Student: What chemical problem does this site on Vibrio acylphosphatase pose for a 64-residue minibinder?

The target sequence is: MDRSHRIFLVTGHVQCVGFRYSTRIRAMDLDLTGYAKNLNNGDVEVLAVGNSANIEKLHTWLHKGPDTAIVERVAEQDAAGIKIDDTNSRYFQVL

The starting binder is: SEGERLFKALIELIKEYVFKTIEEALEAIIKKYGIKETPKELLEKYPAAFWEDIQKNIEMRLNQ

Computed backbone of the complex, before any changes:
Amino acid sequence: MDRSHRIFLVTGHVQCVGFRYSTRIRAMDLDLTGYAKNLNNGDVEVLAVGNSANIEKLHTWLHKGPDTAIVERVAEQDAAGIKIDDTNSRYFQVL
Amino acid sequence: SEGERLFKALIELIKEYVFKTIEEALEAIIKKYGIKETPKELLEKYPAAFWEDIQKNIEMRLNQ
Repeated sequence: MDRSHRIFLVTGHVQCVGFRYSTRIRAMDLDLTGYAKNLNNGDVEVLAVGNSANIEKLHTWLHKGPDTAIVERVAEQDAAGIKIDDTNSRYFQVL
Repeated sequence: SEGERLFKALIELIKEYVFKTIEEALEAIIKKYGIKETPKELLEKYPAAFWEDIQKNIEMRLNQ
């Protein structure tokens, strides 16, 4: 299967609303690893590692998120500088 | 999911009442909905990220 990694910047009312928890659930259901990380500016950064089709499924869901969140924008970021390591290739972390 | 429903119910309760700790909020939600798990069991059932967000909501409500 085709494997890749992609990074998404999620903007809106997305911190303190269970967004990272829900993202982890969806990612695990899709056999994806990576992380969902709270940024200091209020955004959430999502790294998704795994099957390309499943990353796209997660990408689609990120535009909605859980009912407790208000997602305003999902922007894909350049992933070229991100190193895939033992942690982000085995687990979906919440940071 | 069951966790997402619990999260939403806790947030709604925190908006309605003021709690000082996660344990207080858990006692209230257990009583309101007749939940069979104890506070300890619920804390162990969901990951730290779940409780970090709940804790932040408690703290934000207290600072109003």

Tutor: The binder has to cover nonpolar surface that lies among charges and exposed backbone groups, which are costly to take out of water without a partner. A target helix presents Tyr21 and Ser22 amid Arg20, Arg24 and Arg26, while loops contribute Cys16 to Gly18 and Pro66 to Thr68. The binder meets them with helix 1, helix 4 and a loop. All structures and binding verdicts here come from computed predictions of the interface, with nothing measured.

Student: What happens when the binder takes the substitution Glu4 to Leu, in helix 1?

Tutor: The mutant ranks far lower than the starting design. Glu4 lies against the target's Ser22, hydrogen bonds to it and forms a salt bridge with Arg26. Leucine can make neither polar interaction, which may explain why the mutant cannot be placed reliably on the target. Glu4 stays.

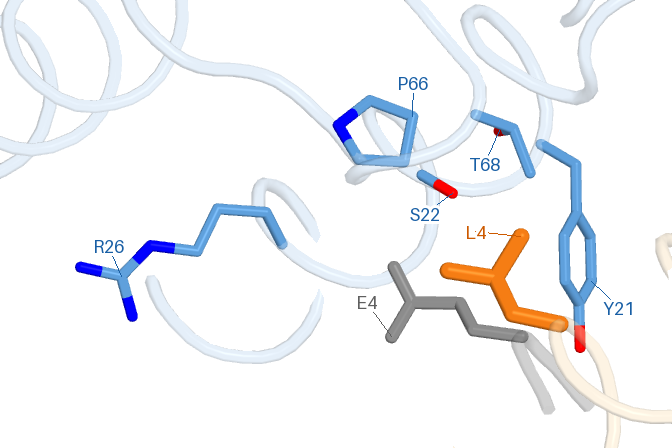
Glu4 to Leu, with the old side chain in gray, the new one in orange, and target residues including Ser22 and Arg26 in blue. Only one of the repeated predictions is pictured each time, with dashes for its possible hydrogen bonds; the description keeps to bonds found in a majority of the models.

Student: And its neighbor, Gly3 to Leu?

Tutor: Predicted affinity falls steeply. Gly3 only grazes the target's Tyr21, and with leucine the binding arrangement is uncertain. There may be too little room for a bulky side chain on this part of helix 1, so the starting design stands.

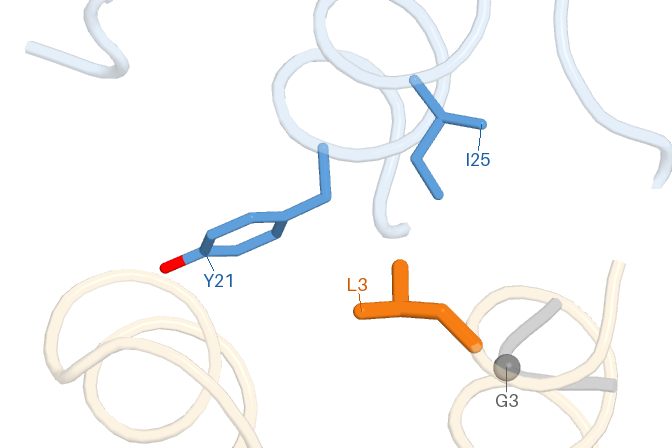
Gly3 to Leu beside the target's Tyr21 and Ile25.

Student: In helix 4, how does Phe50 to Met fare?

Tutor: It is predicted to bind much worse. Phe50 rests against the target's Tyr21, whereas the methionine mutant yields no trustworthy complex. Methionine is also hydrophobic, but a flexible chain is plausibly a poor replacement for a flat ring next to tyrosine.

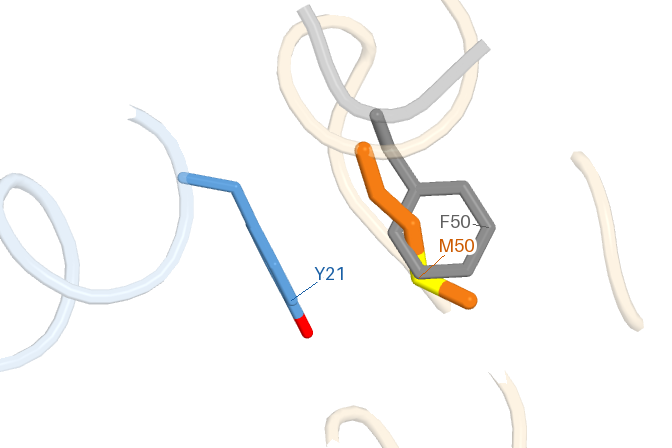
Phe50 to Met with the target's Tyr21.

Student: What about Phe50 to Val?

Tutor: This also ranks far below the start. The ring contact with the target's Tyr21 is given up, and no convincing docking emerges. Valine may be too short to reach, and its branching near the backbone is generally unfavorable in helices.

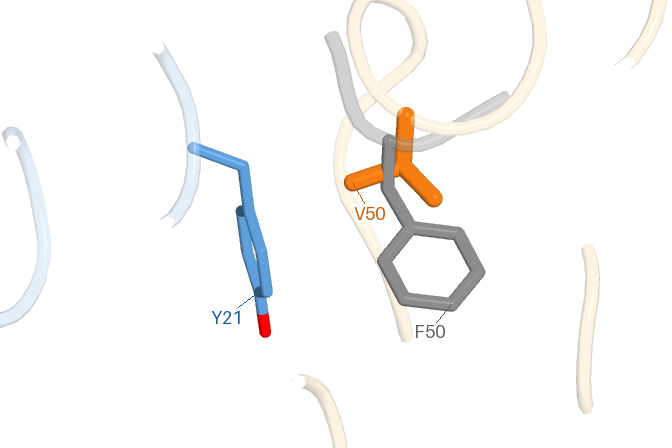
Phe50 to Val near the target's Tyr21.

Student: What does Asp53 to Leu do, a turn further along helix 4?

Tutor: It is predicted to diminish binding greatly. Asp53 touches the target's Cys16, hydrogen bonds to the backbone of Gly18 and pairs with Arg20. Leucine has a similar branched shape but no carboxylate, and the mutant's placement is unreliable. The likely cost is leaving a backbone NH and an arginine without their partner.

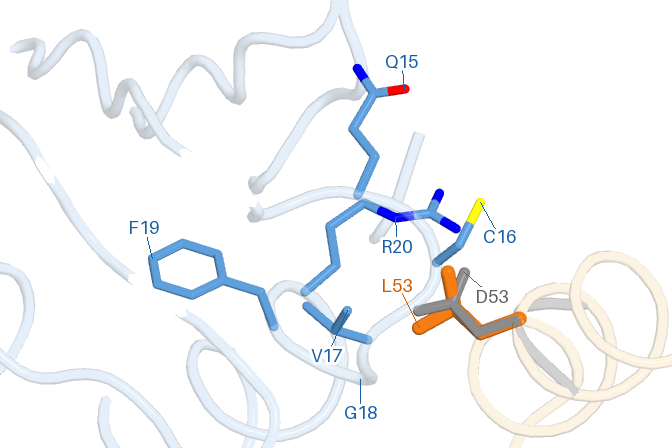
Asp53 to Leu, laid onto the earlier design's pose, near the target's Cys16, Gly18 and Arg20.

Student: How about Ile11 to Leu, in helix 1?

Tutor: That mutant ranks higher and becomes the best design so far. Ile11 has no consistent contact with the target, while Leu11 leans on the target's Thr68. Moving the branch one carbon outward may help it reach the threonine, and leucine also suits a helix well. Leu11 is carried forward.

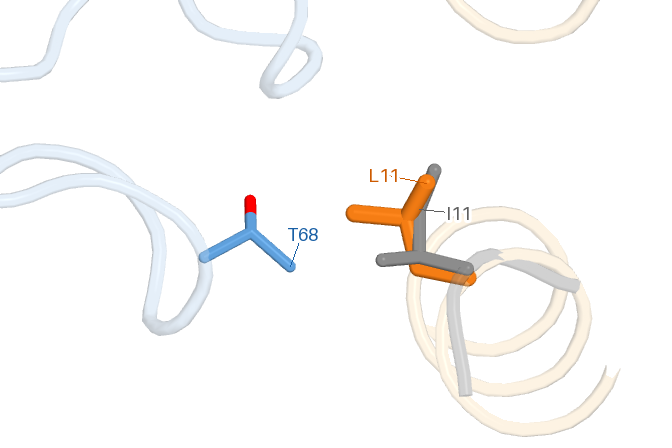
Ile11 to Leu beside the target's Thr68.

Student: On that background, what comes of Phe50 to Leu?

Tutor: Predicted affinity decreases, so Phe50 stays. Leucine keeps contact with the target's Tyr21, and elsewhere the binder's Glu4 gains contact with Tyr21 and its Phe7 with Thr68. Those additions apparently do not make up for the broad aromatic surface.

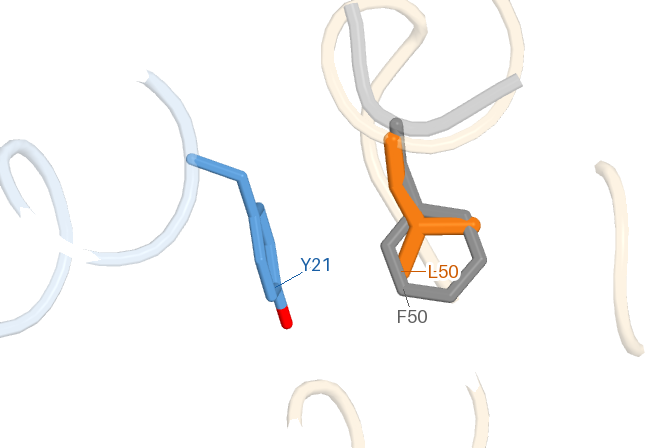
Phe50 to Leu with the target's Tyr21.

Student: And Leu62 to Lys, near the end of helix 4?

Tutor: It is predicted to boost binding, and Lys62 joins Leu11 in the best design so far. Neither the old nor the new residue makes steady contact with the target, so the contacts do not explain the gain. Lysine may simply suit a position facing water, but that is conjecture.

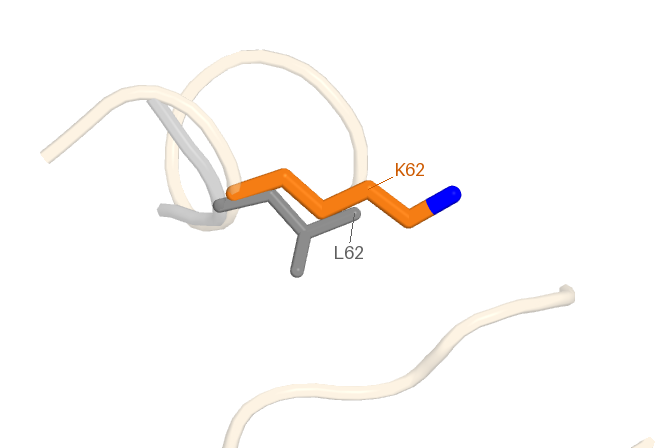
Leu62 to Lys, with no target residue close enough to be drawn.

Student: What is the result of Phe50 to Asp?

Tutor: The mutant ranks far lower than the best design so far. Asp50 still touches the target's Tyr21 and adds a salt bridge to Arg24, but the surrounding contacts shift. The binder's Phe7 leaves Val17 and Gly18 for Tyr21, its Pro47 trades Tyr21 for Arg24, and its Leu11 picks up Val17. A new charge pair seems insufficient to pay for the missing ring and this rearrangement.

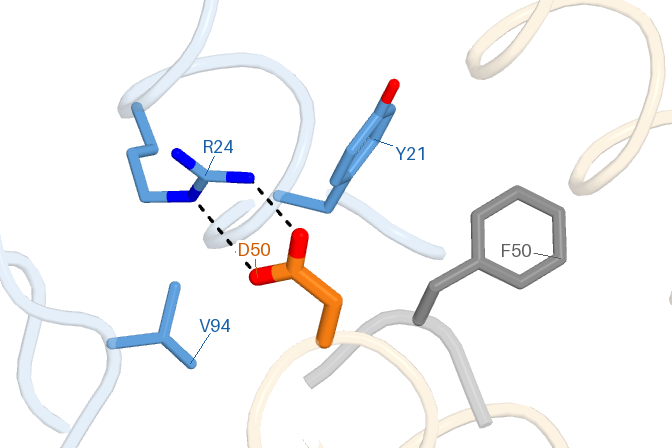
Phe50 to Asp among the target's Tyr21, Arg24 and Val94.

Student: How does Glu4 to Ser compare?

Tutor: Predicted affinity falls sharply. Ser4 only brushes the target's Tyr21 and Ser22, without glutamate's hydrogen bond to Ser22 or salt bridge to Arg26. A salt bridge that the binder's Lys8 makes with the target's Asp67 disappears too. Polarity alone appears inadequate here, as serine lacks both reach and charge.

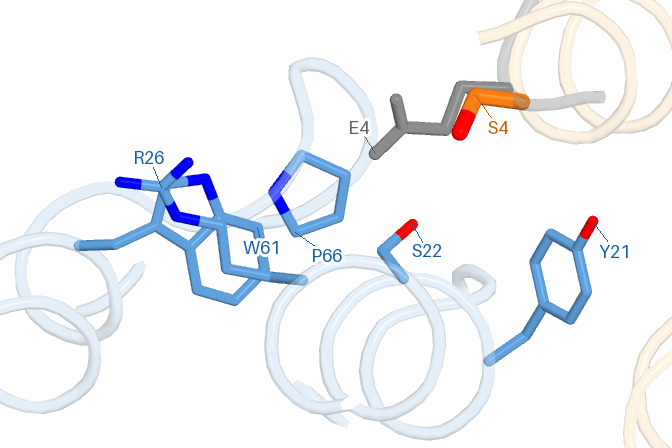
Glu4 to Ser near the target's Tyr21, Ser22 and Arg26.

Student: What about Glu4 to Leu, now with Leu11 and Lys62 present?

Tutor: Again it is predicted to bind far worse. This time Leu4 is modelled against the target's Pro66, in place of the interactions with Ser22 and Arg26. Taken with the serine mutant, this suggests that the carboxylate is what matters, and Glu4 is retained.

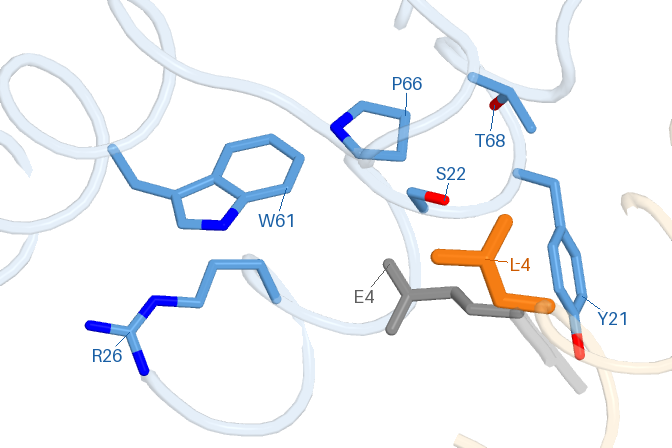
Glu4 to Leu with target residues including Ser22, Arg26 and Pro66.

Student: And Asp53 to Tyr?

Tutor: It ranks much lower. Aspartate's links to the target's Gly18 backbone and Arg20 give way to a complex too uncertain to interpret. Tyrosine can hydrogen bond, but it is neutral and much larger. As with leucine, losing a compact negative group is a reasonable explanation.

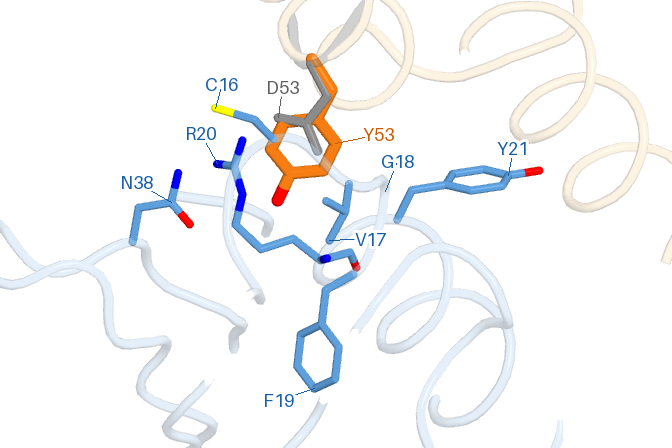
Asp53 to Tyr, laid onto the earlier design's pose, with target residues including Cys16, Gly18 and Arg20.

Student: What happens with Ala49 to Asp, in helix 4?

Tutor: Predicted affinity rises, and Asp49 enters the best design so far. Ala49 touches the target's Val94; aspartate preserves that contact and adds a salt bridge with Arg24. Asp50 reaches the same arginine, so the comparison is useful: the charge probably pays off at position 49 because the binder keeps its Phe50 ring against Tyr21.

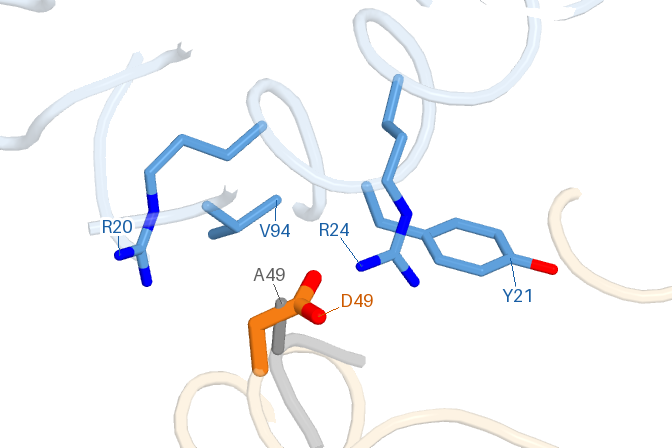
Ala49 to Asp among the target's Arg20, Tyr21, Arg24 and Val94.

Student: With Asp49 in place, how does Phe50 to Met do?

Tutor: There is a large decrease in predicted affinity. Methionine now sits against the target's Tyr21, as phenylalanine does, so the contact alone does not account for the difference. Since Met, Val, Leu and Asp all rank below Phe, I infer that the ring's shape or aromatic character counts.

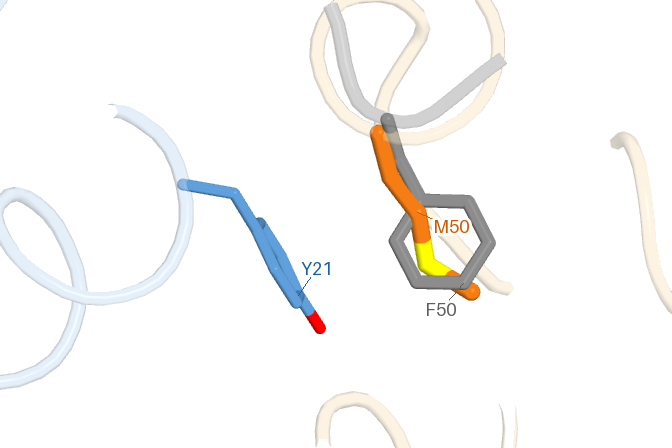
Phe50 to Met next to the target's Tyr21.

Student: What about the reversal, Leu11 to Ile?

Tutor: Predicted affinity is essentially unchanged, and Leu11 stays. Isoleucine loses the contact with the target's Thr68, while the binder's Phe7 gains one there and may compensate. The earlier advantage of leucine therefore seems to depend on the surrounding sequence and deserves some caution.

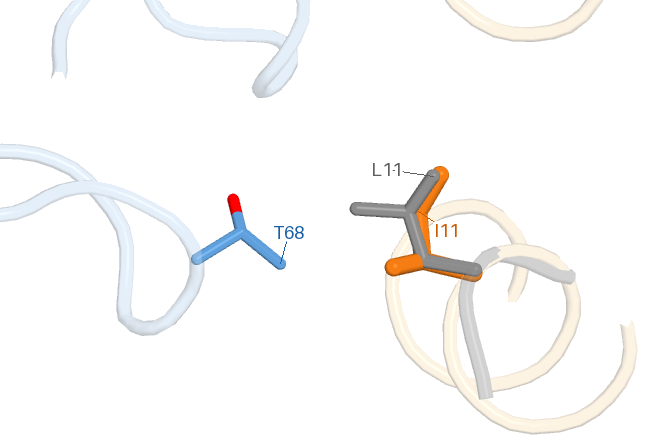
Leu11 to Ile beside the target's Thr68.

Student: What does Asn57 to Ile do, in helix 4?

Tutor: It is predicted to diminish binding substantially. Asn57 hydrogen bonds to the backbone of the target's Cys16, whereas isoleucine merely rests against that residue. The binder's Glu52 also loses its salt bridge to Arg20, and its Asp53 loses the hydrogen bond to Gly18. Asparagine may hold this stretch of helix in register with the target loop, and it is kept.

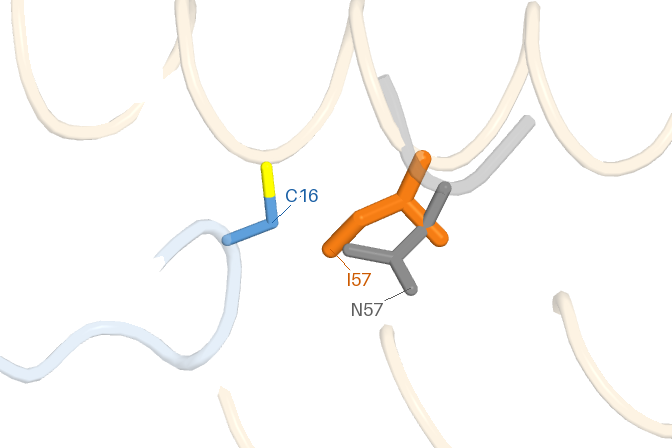
Asn57 to Ile with the target's Cys16.

Student: And Pro47 to Ile, in the loop before helix 4?

Tutor: The mutant ranks far lower. In the best design so far, Pro47 nestles against the target's Tyr21 and Arg24, but with isoleucine no dependable binding mode is found. Proline restricts the backbone, so it may shape the loop as well as supply a compact contact surface.

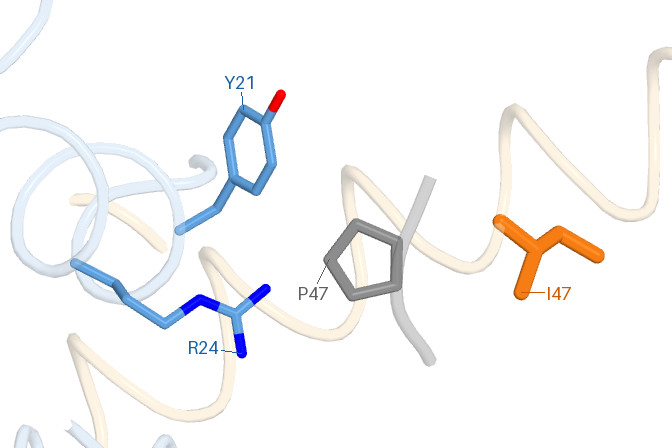
Pro47 to Ile, laid onto the earlier design's pose, near the target's Tyr21 and Arg24.

Student: Which design comes out best overall?

Tutor: The one combining Ile11 to Leu, Ala49 to Asp and Leu62 to Lys. It ranks far higher than the start, and its interface is predicted with confidence.

Its sequence is: SEGERLFKALLELIKEYVFKTIEEALEAIIKKYGIKETPKELLEKYPADFWEDIQKNIEMRKNQ

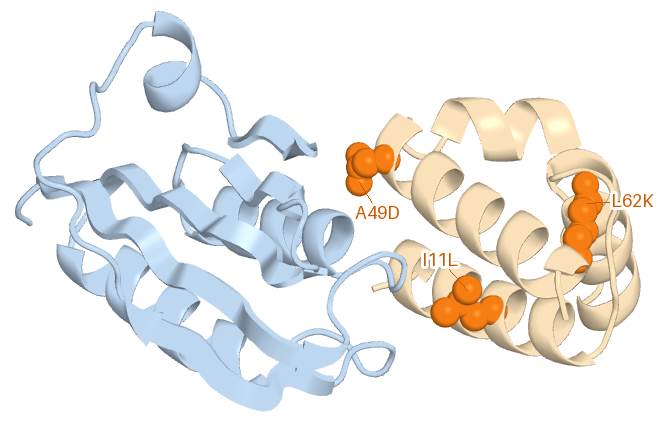
The whole final complex, with the target in pale blue, the binder in pale orange, and the side chains that differ from the start as orange spheres.

Student: So what does this target want from a binder?

Tutor: The predictions favor an aromatic contact surrounded by well-placed polar groups. The binder's Phe50 meets the target's Tyr21, with Pro47 and Tyr46 alongside it. Acidic side chains face the target's arginines: Glu4 reaches Arg26 and also Ser22, Asp49 pairs with Arg24, and Glu52 and Asp53 pair with Arg20. Short polar side chains, Asp53 and Asn57, hydrogen bond to the target's backbone at Gly18 and Cys16.

On helix 1, Phe7 covers the target's Val17 and Gly18, and Lys8 meets Asp67 and Thr68, though these binder positions, like 46 and 52, are untested by substitution. Position 11 accepts Leu or Ile in the final background, and Lys is favored over Leu at position 62, away from the interface.

The predictions argue against bulk at Gly3, against replacing Pro47 or the Phe50 ring, and against removing the carboxylates at positions 4 and 53 or the amide at 57. They favor a new salt bridge where it can be added while preserving the contacts already in place.